# Nanobody edits against a phage tail assembly chaperone

Target, a phage tail assembly chaperone from bacteria: MSLSKDQIFAAEDTGLLKVHVPEWNGDVYIRVMSVGERDAYENEWQRKKDTGVDDFRTKFLVRCLVDENGVRLFDNGDVAKLATKSARVMNRLWMAAMEHNSLSDTSIEELAKNSDPGPQAGHS

Starting nanobody binder, numbered sequentially along its chain: EVQLLESGGGEVQPGGSLRLSCAASGFTSPIILMSWYRQAPGKQREWVSVIFASGNTNYAESVKGRFTISRDNAKNTLYLQMSSLRAEDTAVYYCTSVTVDRARDGELSEYWGQGTLVTVKP

Modelled complex:
């Protein structure tokens, strides 16, 4: 059955990734950016005259960390404050967000298959 | 070891064209994006163009419509097709890439080539 324009626009085609954060005693969710949001984030890259990597991870996270209803937890003004959080927690969230959004040309999961994986929590 | 090796620079007349290449090798971490930067003598280094793993591209306003970035993933080579060249395009052009270092908990690593000189004659 072929889809109509209205069916396509009505369809939910993104999902939330639930991430348990024991250090924060709770859960956060990671959304997939729409095409337009992804393009806007990537287009901001050109604003930096230098490498532009210093804030890359935190700037990505403020755009995709959401509550269970898909509502953003942070706005773009929160980057500096979010950067004060634990590097261990933030890197865990960054890696999950990057993979959930397919940000690189080789997924971290595919690279993990080519090496001895560490313990993995509750996955089937 | 990671290497970015630029080629294709040289002298060209105004209005002319050049194609820069950047051969990437030794990468063991996934690439998020690759870029071209340039630096004219006595000036700050400036961003020229970027291509993301998504295939999305963007350009500095000064080169938009004249330069085209592309990547051949099979050859692991980044290109910059330059046309309608002007004197102000004279610079050393640098290839760069940003990777995600899985061994360092997703830290970003940035690599730079040594550059190739483009001279647009007056």
């Amino acid at each position: 059955m072929s889809l109509s324009k209205d069916q396509i626009f009505a369809a939910e085609d993104t999902g939330l990734l639930k991430v348990h954060v024991p250090e924060w005693n709770g859960d956060v969710y990671i959304r997939v950016m729409s095409v337009g949001e992804r393009d806007a984030y990537e287009n901001e890259w050109q604003r930096k005259k230098d490498t532009g990597v210093d804030d890359f991870r935190t700037k990505f996270l403020v755009r995709c960390l959401v509550d269970e209803n898909g509502v953003r937890l942070f706005d773009n003004g929160d980057v500096a404050k979010l950067a004060t959080k634990s590097a261990r927690v933030m890197n865990r969230l960054w890696m999950a967000a990057m993979e959930h959004n397919s940000l690189s040309d080789t997924s971290i999961e595919e690279l993990a298959k080519n090496s001895d994986p560490g313990p993995q929590a509750g996955h089937s | 070891e990671v290497q970015l090796l630029e080629s294709g620079g040289g002298e060209v007349q105004p209005g002319g064209s050049l194609r820069l290449s950047c051969a990437a090798s030794g990468f063991t971490s996934p690439i998020i994006l690759m870029s071209w930067y340039r630096q004219a003598p006595g000036k700050q280094r400036e961003w020229v163009s970027v291509i993301f793993a998504s295939g999305n591209t963007n350009y500095a306003e000064s080169v938009k419509g004249r330069f085209t970035i592309s990547r051949d993933n099979a050859k692991n080579t980044l290109y910059l097709q330059m046309s309608s060249l002007r004197a102000e395009d004279t610079a050393v052009y640098y290839c760069t890439s940003v990777t995600v270092d899985r061994a360092r908990d997703g830290e970003l690593s940035e690599y730079w080539g040594q550059g190739t000189l483009v001279t647009v004659k007056p």

All structures and binding outcomes here are computed predictions rather than measurements.

## Mutant 1

Q: What is the binding outcome of giving the binder lysine in place of Ala53, valine in place of Asn58 and histidine in place of Val100?

A: A large predicted reduction. In the starting binder's CDR2 loop, Ala53 rests against target Ser104 and Asp105, and Asn58 hydrogen-bonds to target Asn43. In CDR3, Val100 meets target Met98. The mutant cannot be placed reliably, so crowding or a lost hydrogen bond are only possible causes. The starting design remains the running best.

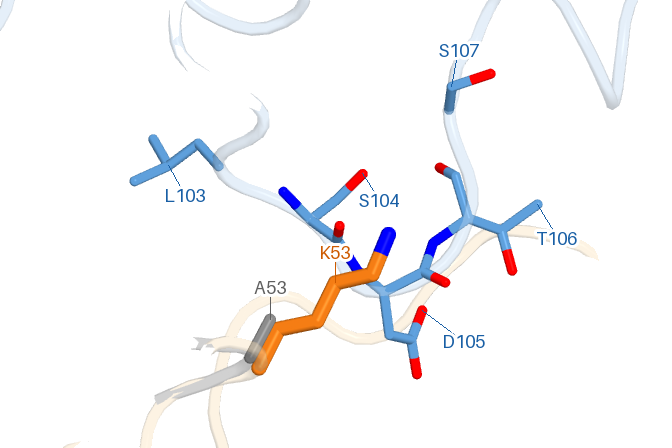
Lysine in place of Ala53, overlaid on the earlier pose near target Ser104 and Asp105, with the old side chain gray, the new one orange and the target blue. The close-ups each come from a single predicted structure, whose polar contacts are dashed; a bond that most other predictions lack is treated as absent in the text.

## Mutant 2

Q: Should the binder with leucine in place of Ile32 be considered a downgrade from the running best?

A: No, it is a predicted upgrade. This CDR1 residue keeps its contacts with target Phe56 and Trp94 and now reaches target Leu103 and Ser104. Leucine branches farther from the backbone than isoleucine, which may suit this largely hydrophobic patch. The edit is carried forward.

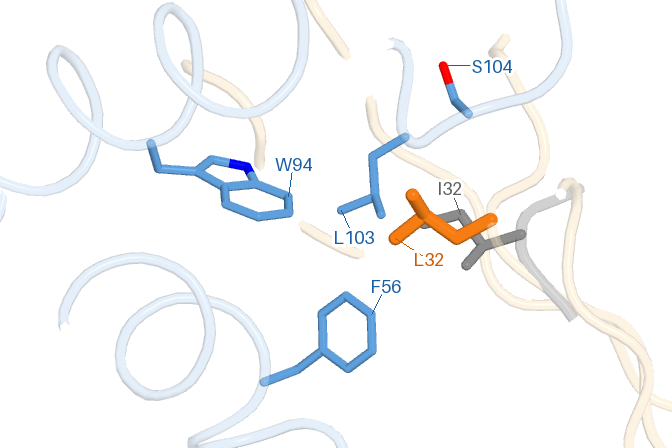
Leucine in place of Ile32, with target Phe56, Trp94, Leu103 and Ser104.

## Mutant 3

Q: With valine in place of Leu33, glutamate in place of Gly106 and methionine in place of Leu108, does the binder bind more tightly than the running best?

A: No; predicted binding is far weaker. Before the edits, Leu33 in CDR1 touches target Trp45. In CDR3, the Gly106 backbone hydrogen-bonds to target Trp94, and Leu108 lies against target Val53, Phe56 and Arg57. Replacing glycine could distort that loop, but the mutant has no dependable pose and no single edit can be blamed.

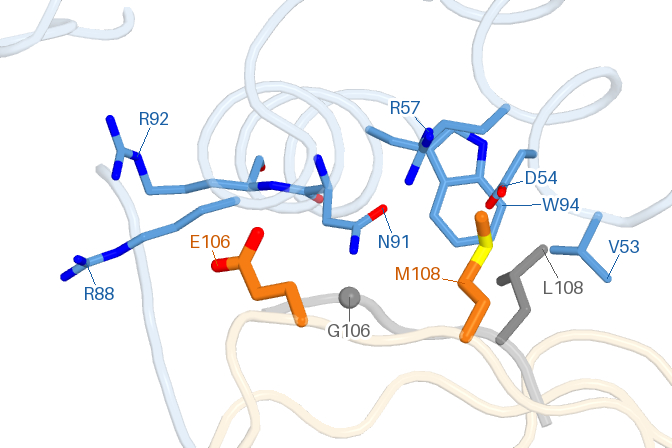
Methionine in place of Leu108 and glutamate in place of Gly106, near target Val53, Arg57 and Trp94.

## Mutant 4

Q: Do isoleucine in place of Leu32, phenylalanine in place of Leu33 and glycine in place of Asp105 affect how the binder binds?

A: They don't appear to in the prediction, so the running best stands. Binder Ile32 gives up target Leu103 and Ser104, while the larger Phe33 keeps target Trp45 and adds Val53 and Phe56. In CDR3, Gly105 only grazes target Asn91, where aspartate had packed. Gains and losses may cancel.

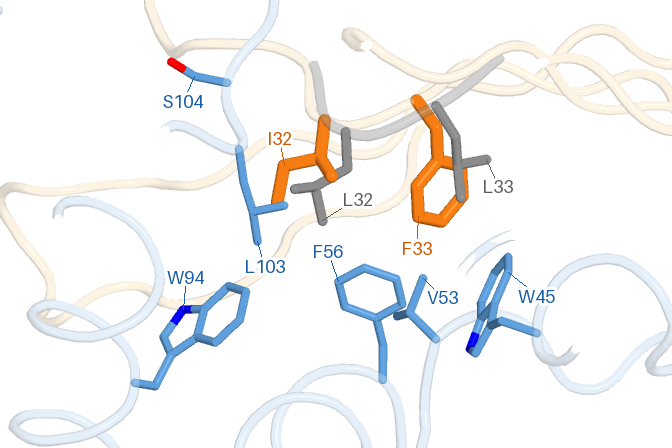
Isoleucine in place of Leu32 and phenylalanine in place of Leu33, with target Trp45, Phe56 and Trp94.

## Mutant 5

Q: How does affinity change when the binder has threonine in place of Ala53, lysine in place of Arg102 and threonine in place of Asp105?

A: Predicted affinity decreases. Binder Thr53 adds hydrogen bonds to target Arg38 and the Leu103 backbone. In CDR3, Lys102 preserves arginine's contact with target Met98 and its salt bridges to Glu99 and Glu109, while binder Thr105 loosens the contact with target Asn91. These contacts do not clearly explain the decline.

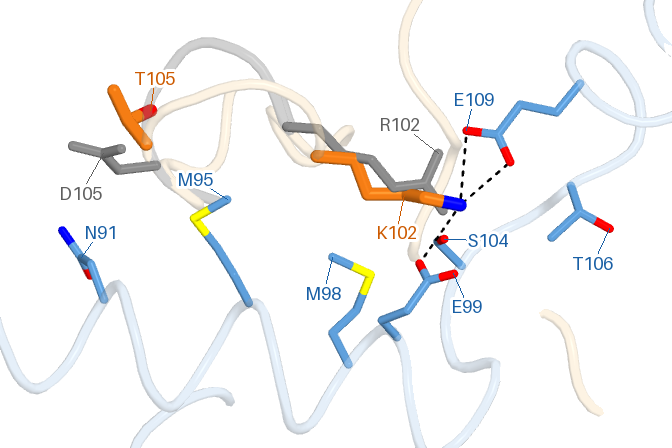
Lysine in place of Arg102 and threonine in place of Asp105, with target Asn91, Met98, Glu99 and Glu109.

## Mutant 6

Q: What is the binding outcome of phenylalanine in place of binder Leu33 on its own?

A: No meaningful shift is predicted. The aromatic ring retains leucine's contact with target Trp45 and adds target Phe56. The site seems to accept either hydrophobic side chain, and the running best keeps leucine.

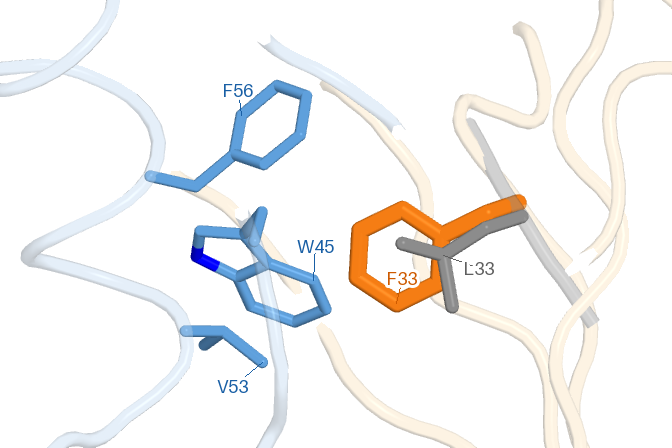
Phenylalanine in place of Leu33, with target Trp45, Val53 and Phe56.

## Mutant 7

Q: Is the binder with isoleucine in place of Phe52, leucine in place of Val98 and tryptophan in place of Asp105 a downgrade from the running best?

A: Yes, a large predicted downgrade. In the running best, Phe52 of CDR2 lies against target Glu42 and Trp45, while Val98 and Asp105 of CDR3 meet target Val53 and Asn91, respectively. No trustworthy pose emerges for the mutant. Losing the flat ring or adding bulk to CDR3 could spoil the fit.

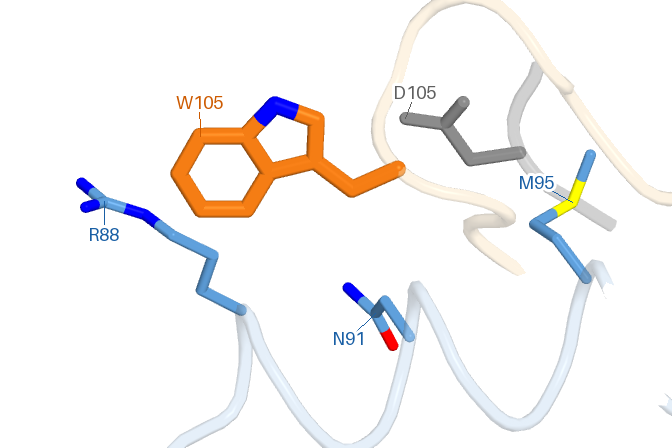
Tryptophan in place of binder Asp105, with target Arg88, Asn91 and Met95.

## Mutant 8

Q: With arginine in place of Ser29, asparagine in place of Pro30 and glutamate in place of Arg102, does the binder bind more tightly than the running best?

A: Yes, it is predicted to bind far more tightly, in a shifted pose. In CDR1, Pro30 had touched target Ile108; Asn30 instead hydrogen-bonds to target Ser104 and pairs backbone to backbone with target Asp105. Unlike proline, asparagine can donate hydrogen bonds, which plausibly suits this target loop. Binder Arg29, like the serine before it, only brushes the target.

Binder Glu102 trades target Met98 and both salt bridges for contact with target Met95, and framework Tyr37 gains a hydrogen bond to target Lys49. All three edits are carried forward, their separate contributions unresolved by this mutant.

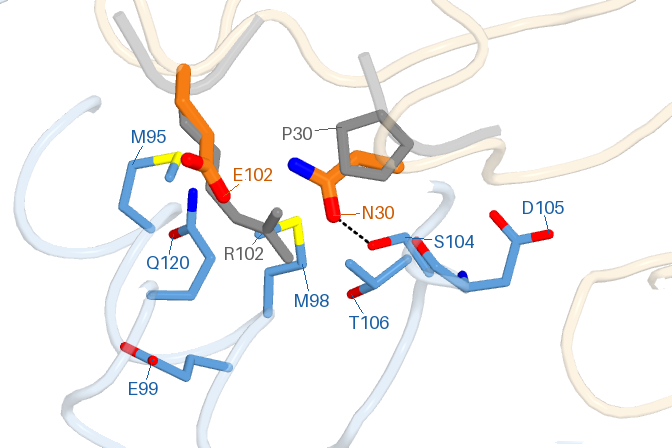
Glutamate in place of Arg102 and asparagine in place of Pro30, with target Met95, Glu99, Ser104 and Asp105.

## Mutant 9

Q: Does leucine in place of binder Glu110 affect binding?

A: It seems to: predicted binding weakens sharply. This CDR3 glutamate only skims target Lys49 and Val53, and leucine makes no lasting contact. The bond from binder Tyr37 to target Lys49 disappears, as does the backbone pairing of binder Asn30 with target Asp105. A negative charge near Lys49 may help hold the pose.

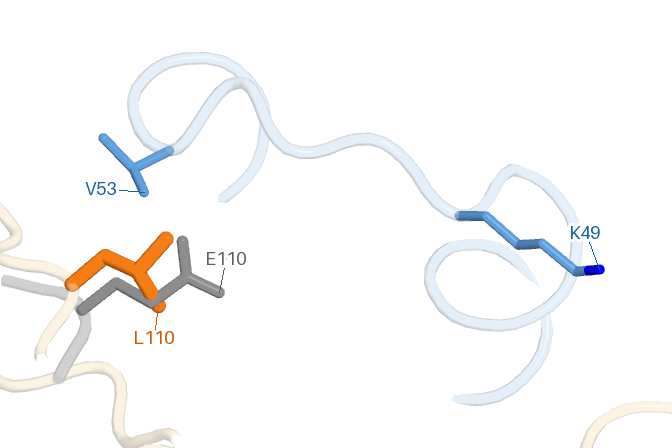
Leucine in place of binder Glu110, with target Lys49 and Val53.

## Mutant 10

Q: What effect does arginine in place of binder Glu102 have on affinity?

A: Computed affinity decreases. Arginine keeps the contact with target Met95 and regains a salt bridge to target Glu99, but binder Tyr37, Ser54 and Val98 lose target Lys49, Arg38 and Val53, respectively. This lone reversal suggests that glutamate contributes to the gain in mutant 8, perhaps by letting the rest of the binder seat better.

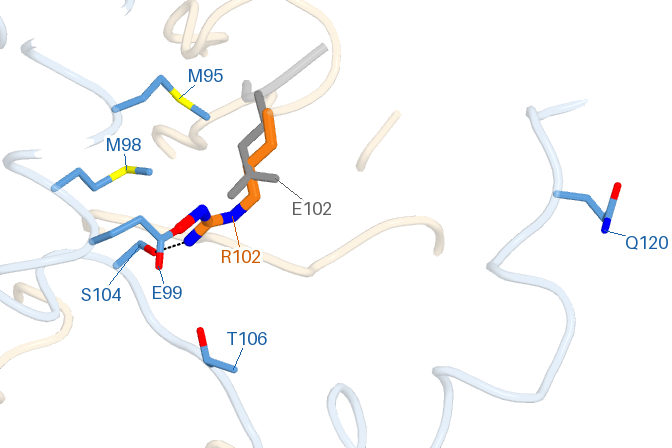
Arginine in place of Glu102, with target Met95, Met98 and Glu99.

## Mutant 11

Q: What is the binding outcome of giving the binder asparagine in place of Ile31, valine in place of Leu32 and leucine in place of Ser54?

A: A large modelled reduction. In the running best, Ile31 pairs its backbone with that of target Asp105, Leu32 meets target Phe56 and Leu103, and Ser54 in CDR2 touches target Arg38 and hydrogen-bonds to Glu42. Valine has less reach and leucine lacks serine's hydroxyl, but without a reliable pose these explanations are tentative.

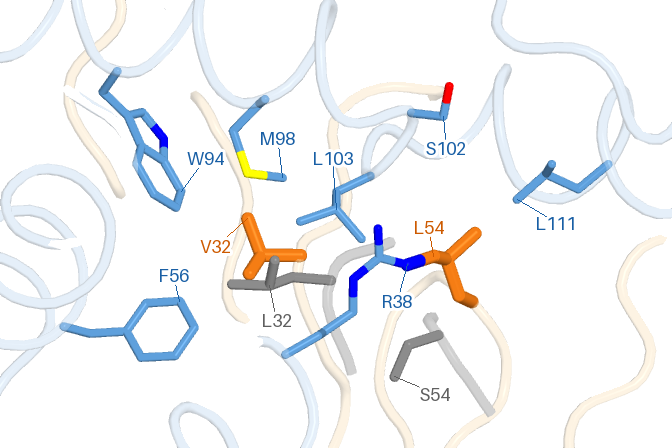
Leucine in place of Ser54 and valine in place of Leu32, with target Arg38, Phe56, Trp94 and Leu103.

## Mutant 12

Q: Should the binder with proline in place of Ile31, phenylalanine in place of Leu33 and valine in place of Thr57 count as a downgrade?

A: No, an upgrade is predicted. Binder Pro31 loses the backbone pairing with target Asp105, Phe33 extends from target Trp45 to Val53 and Phe56, and Val57 in CDR2 drops a faint contact with target Asn43. Meanwhile, the backbone of binder Gly26, Phe27 and Thr28 gains hydrogen bonds to target Glu109 and Ser107. Proline may shape CDR1 favorably, though no mutant tests it alone. All three edits join the running best.

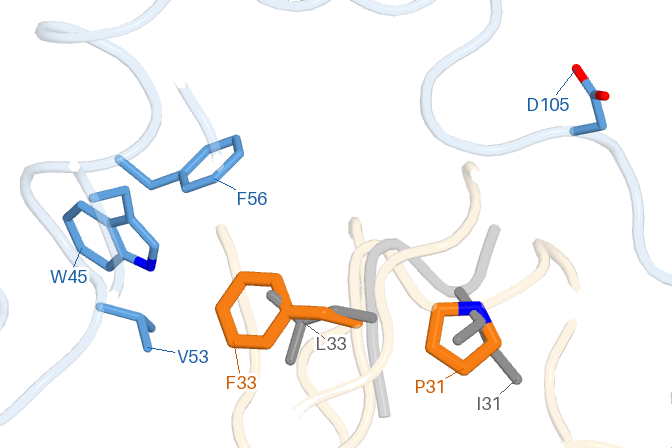
Phenylalanine in place of Leu33 and proline in place of Ile31, with target Trp45, Val53, Phe56 and Asp105.

## Mutant 13

Q: With glutamine in place of Arg29, does the binder bind more tightly than the running best?

A: No; binding is expected to be much weaker. In the running best, Arg29 now lies against target Met98, Ser104 and Asp105, forms a salt bridge with Glu99 and hydrogen-bonds to the Ser104 backbone. Shorter and uncharged, glutamine probably cannot sustain this network, although the mutant's pose is too uncertain to tell.

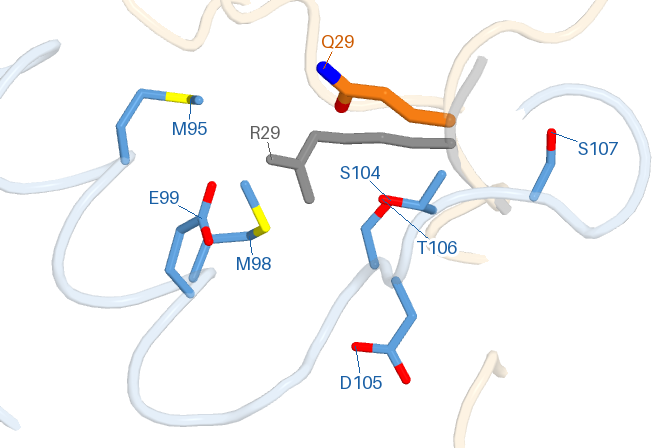
Glutamine in place of Arg29, overlaid on the earlier pose near target Met98, Glu99, Ser104 and Asp105.

## Mutant 14

Q: Do serine in place of Arg29, proline in place of Asn30 and isoleucine in place of Leu32 affect how the binder binds?

A: They seem to: modelled binding weakens greatly, and the pose moves. Binder Ser29 has no stable contact, Pro30 loses the backbone bonds to target Ser104 and Asp105, and Ile32 keeps target Phe56 and Trp94 but loses Leu103. The backbone bonds from binder residues 26 to 28 also vanish, suggesting that CDR1 works as a unit.

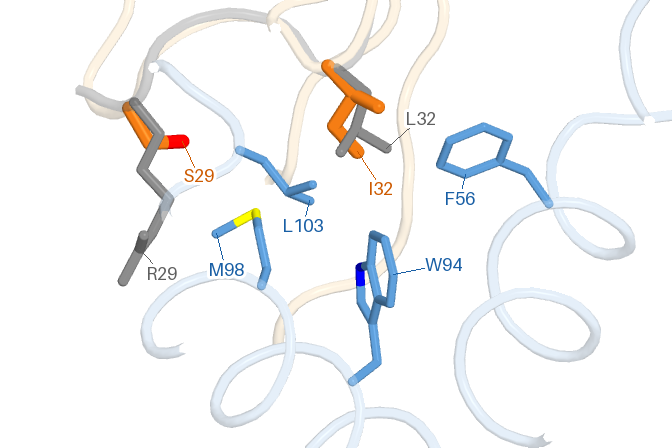
Isoleucine in place of Leu32 and serine in place of Arg29, with the old binder overlaid on the new pose near target Phe56, Trp94, Met98 and Leu103.

## Mutant 15

Q: What effect does leucine in place of binder Arg29 have on affinity?

A: Predicted affinity decreases. Leucine merely grazes target Glu109, and arginine's packing, salt bridge and hydrogen bond are gone. Hydrophobic bulk appears to be a poor substitute for its reach and charge.

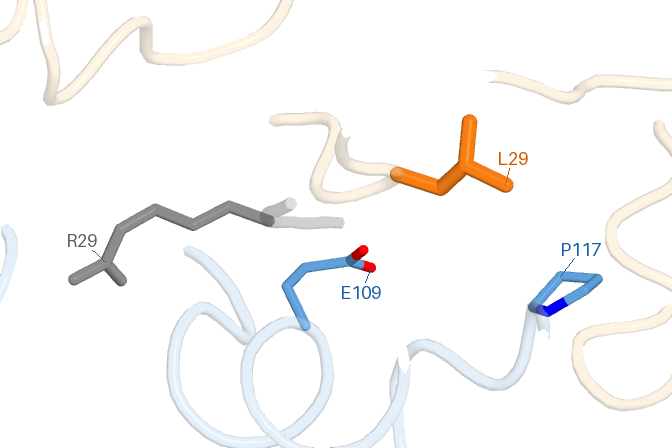
Leucine in place of Arg29, with the old binder overlaid on the new pose near target Glu109 and Pro117.

## What this target wants from a binder

The overall best is mutant 12, which combines the edits of mutants 2, 8 and 12: EVQLLESGGGEVQPGGSLRLSCAASGFTRNPLFMSWYRQAPGKQREWVSVIFASGNVNYAESVKGRFTISRDNAKNTLYLQMSSLRAEDTAVYYCTSVTVDEARDGELSEYWGQGTLVTVKP

It is predicted to bind far better than the starting design, with moderate confidence in the interface.

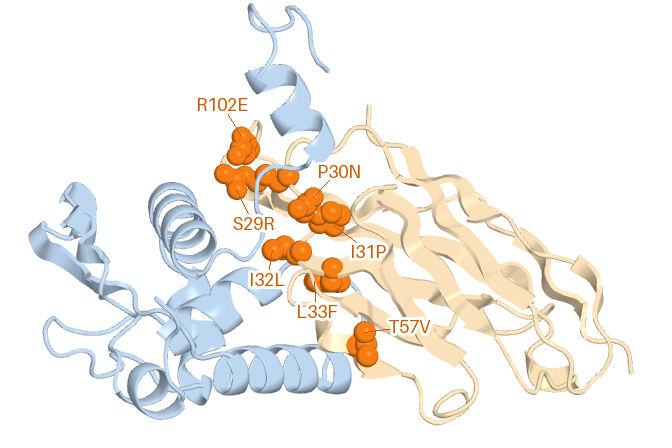
The final complex, with the target pale blue, the binder pale orange and side chains that differ from the start as orange spheres.

The predictions favor a CDR1 whose backbone hydrogen-bonds along target Ser104 to Glu109. The best version has long, positive Arg29 reaching target Glu99, alongside Asn30 and Pro31, neither tested alone. Binder Leu32 suits target Phe56, Trp94 and Leu103, while position 33 accepts leucine or phenylalanine against target Trp45.

Elsewhere, the favored binder keeps aromatic Phe52 on target Trp45, polar Ser54, Asn56 and Asn58 by target Glu42 and Asn43, and hydrophobic Val98, Val100 and Leu108 against target Val53, Met98 and Trp94, with Gly106 supplying a backbone bond. Support for these comes only from contacts and grouped edits. Single edits favor glutamate at binder positions 102 and 110.

The predictions argue against glutamine or leucine at binder position 29, arginine at 102 and leucine at 110. They also caution against judging an edit by its local contacts: a new salt bridge can accompany a worse design, and a residue at the edge of the interface can matter greatly.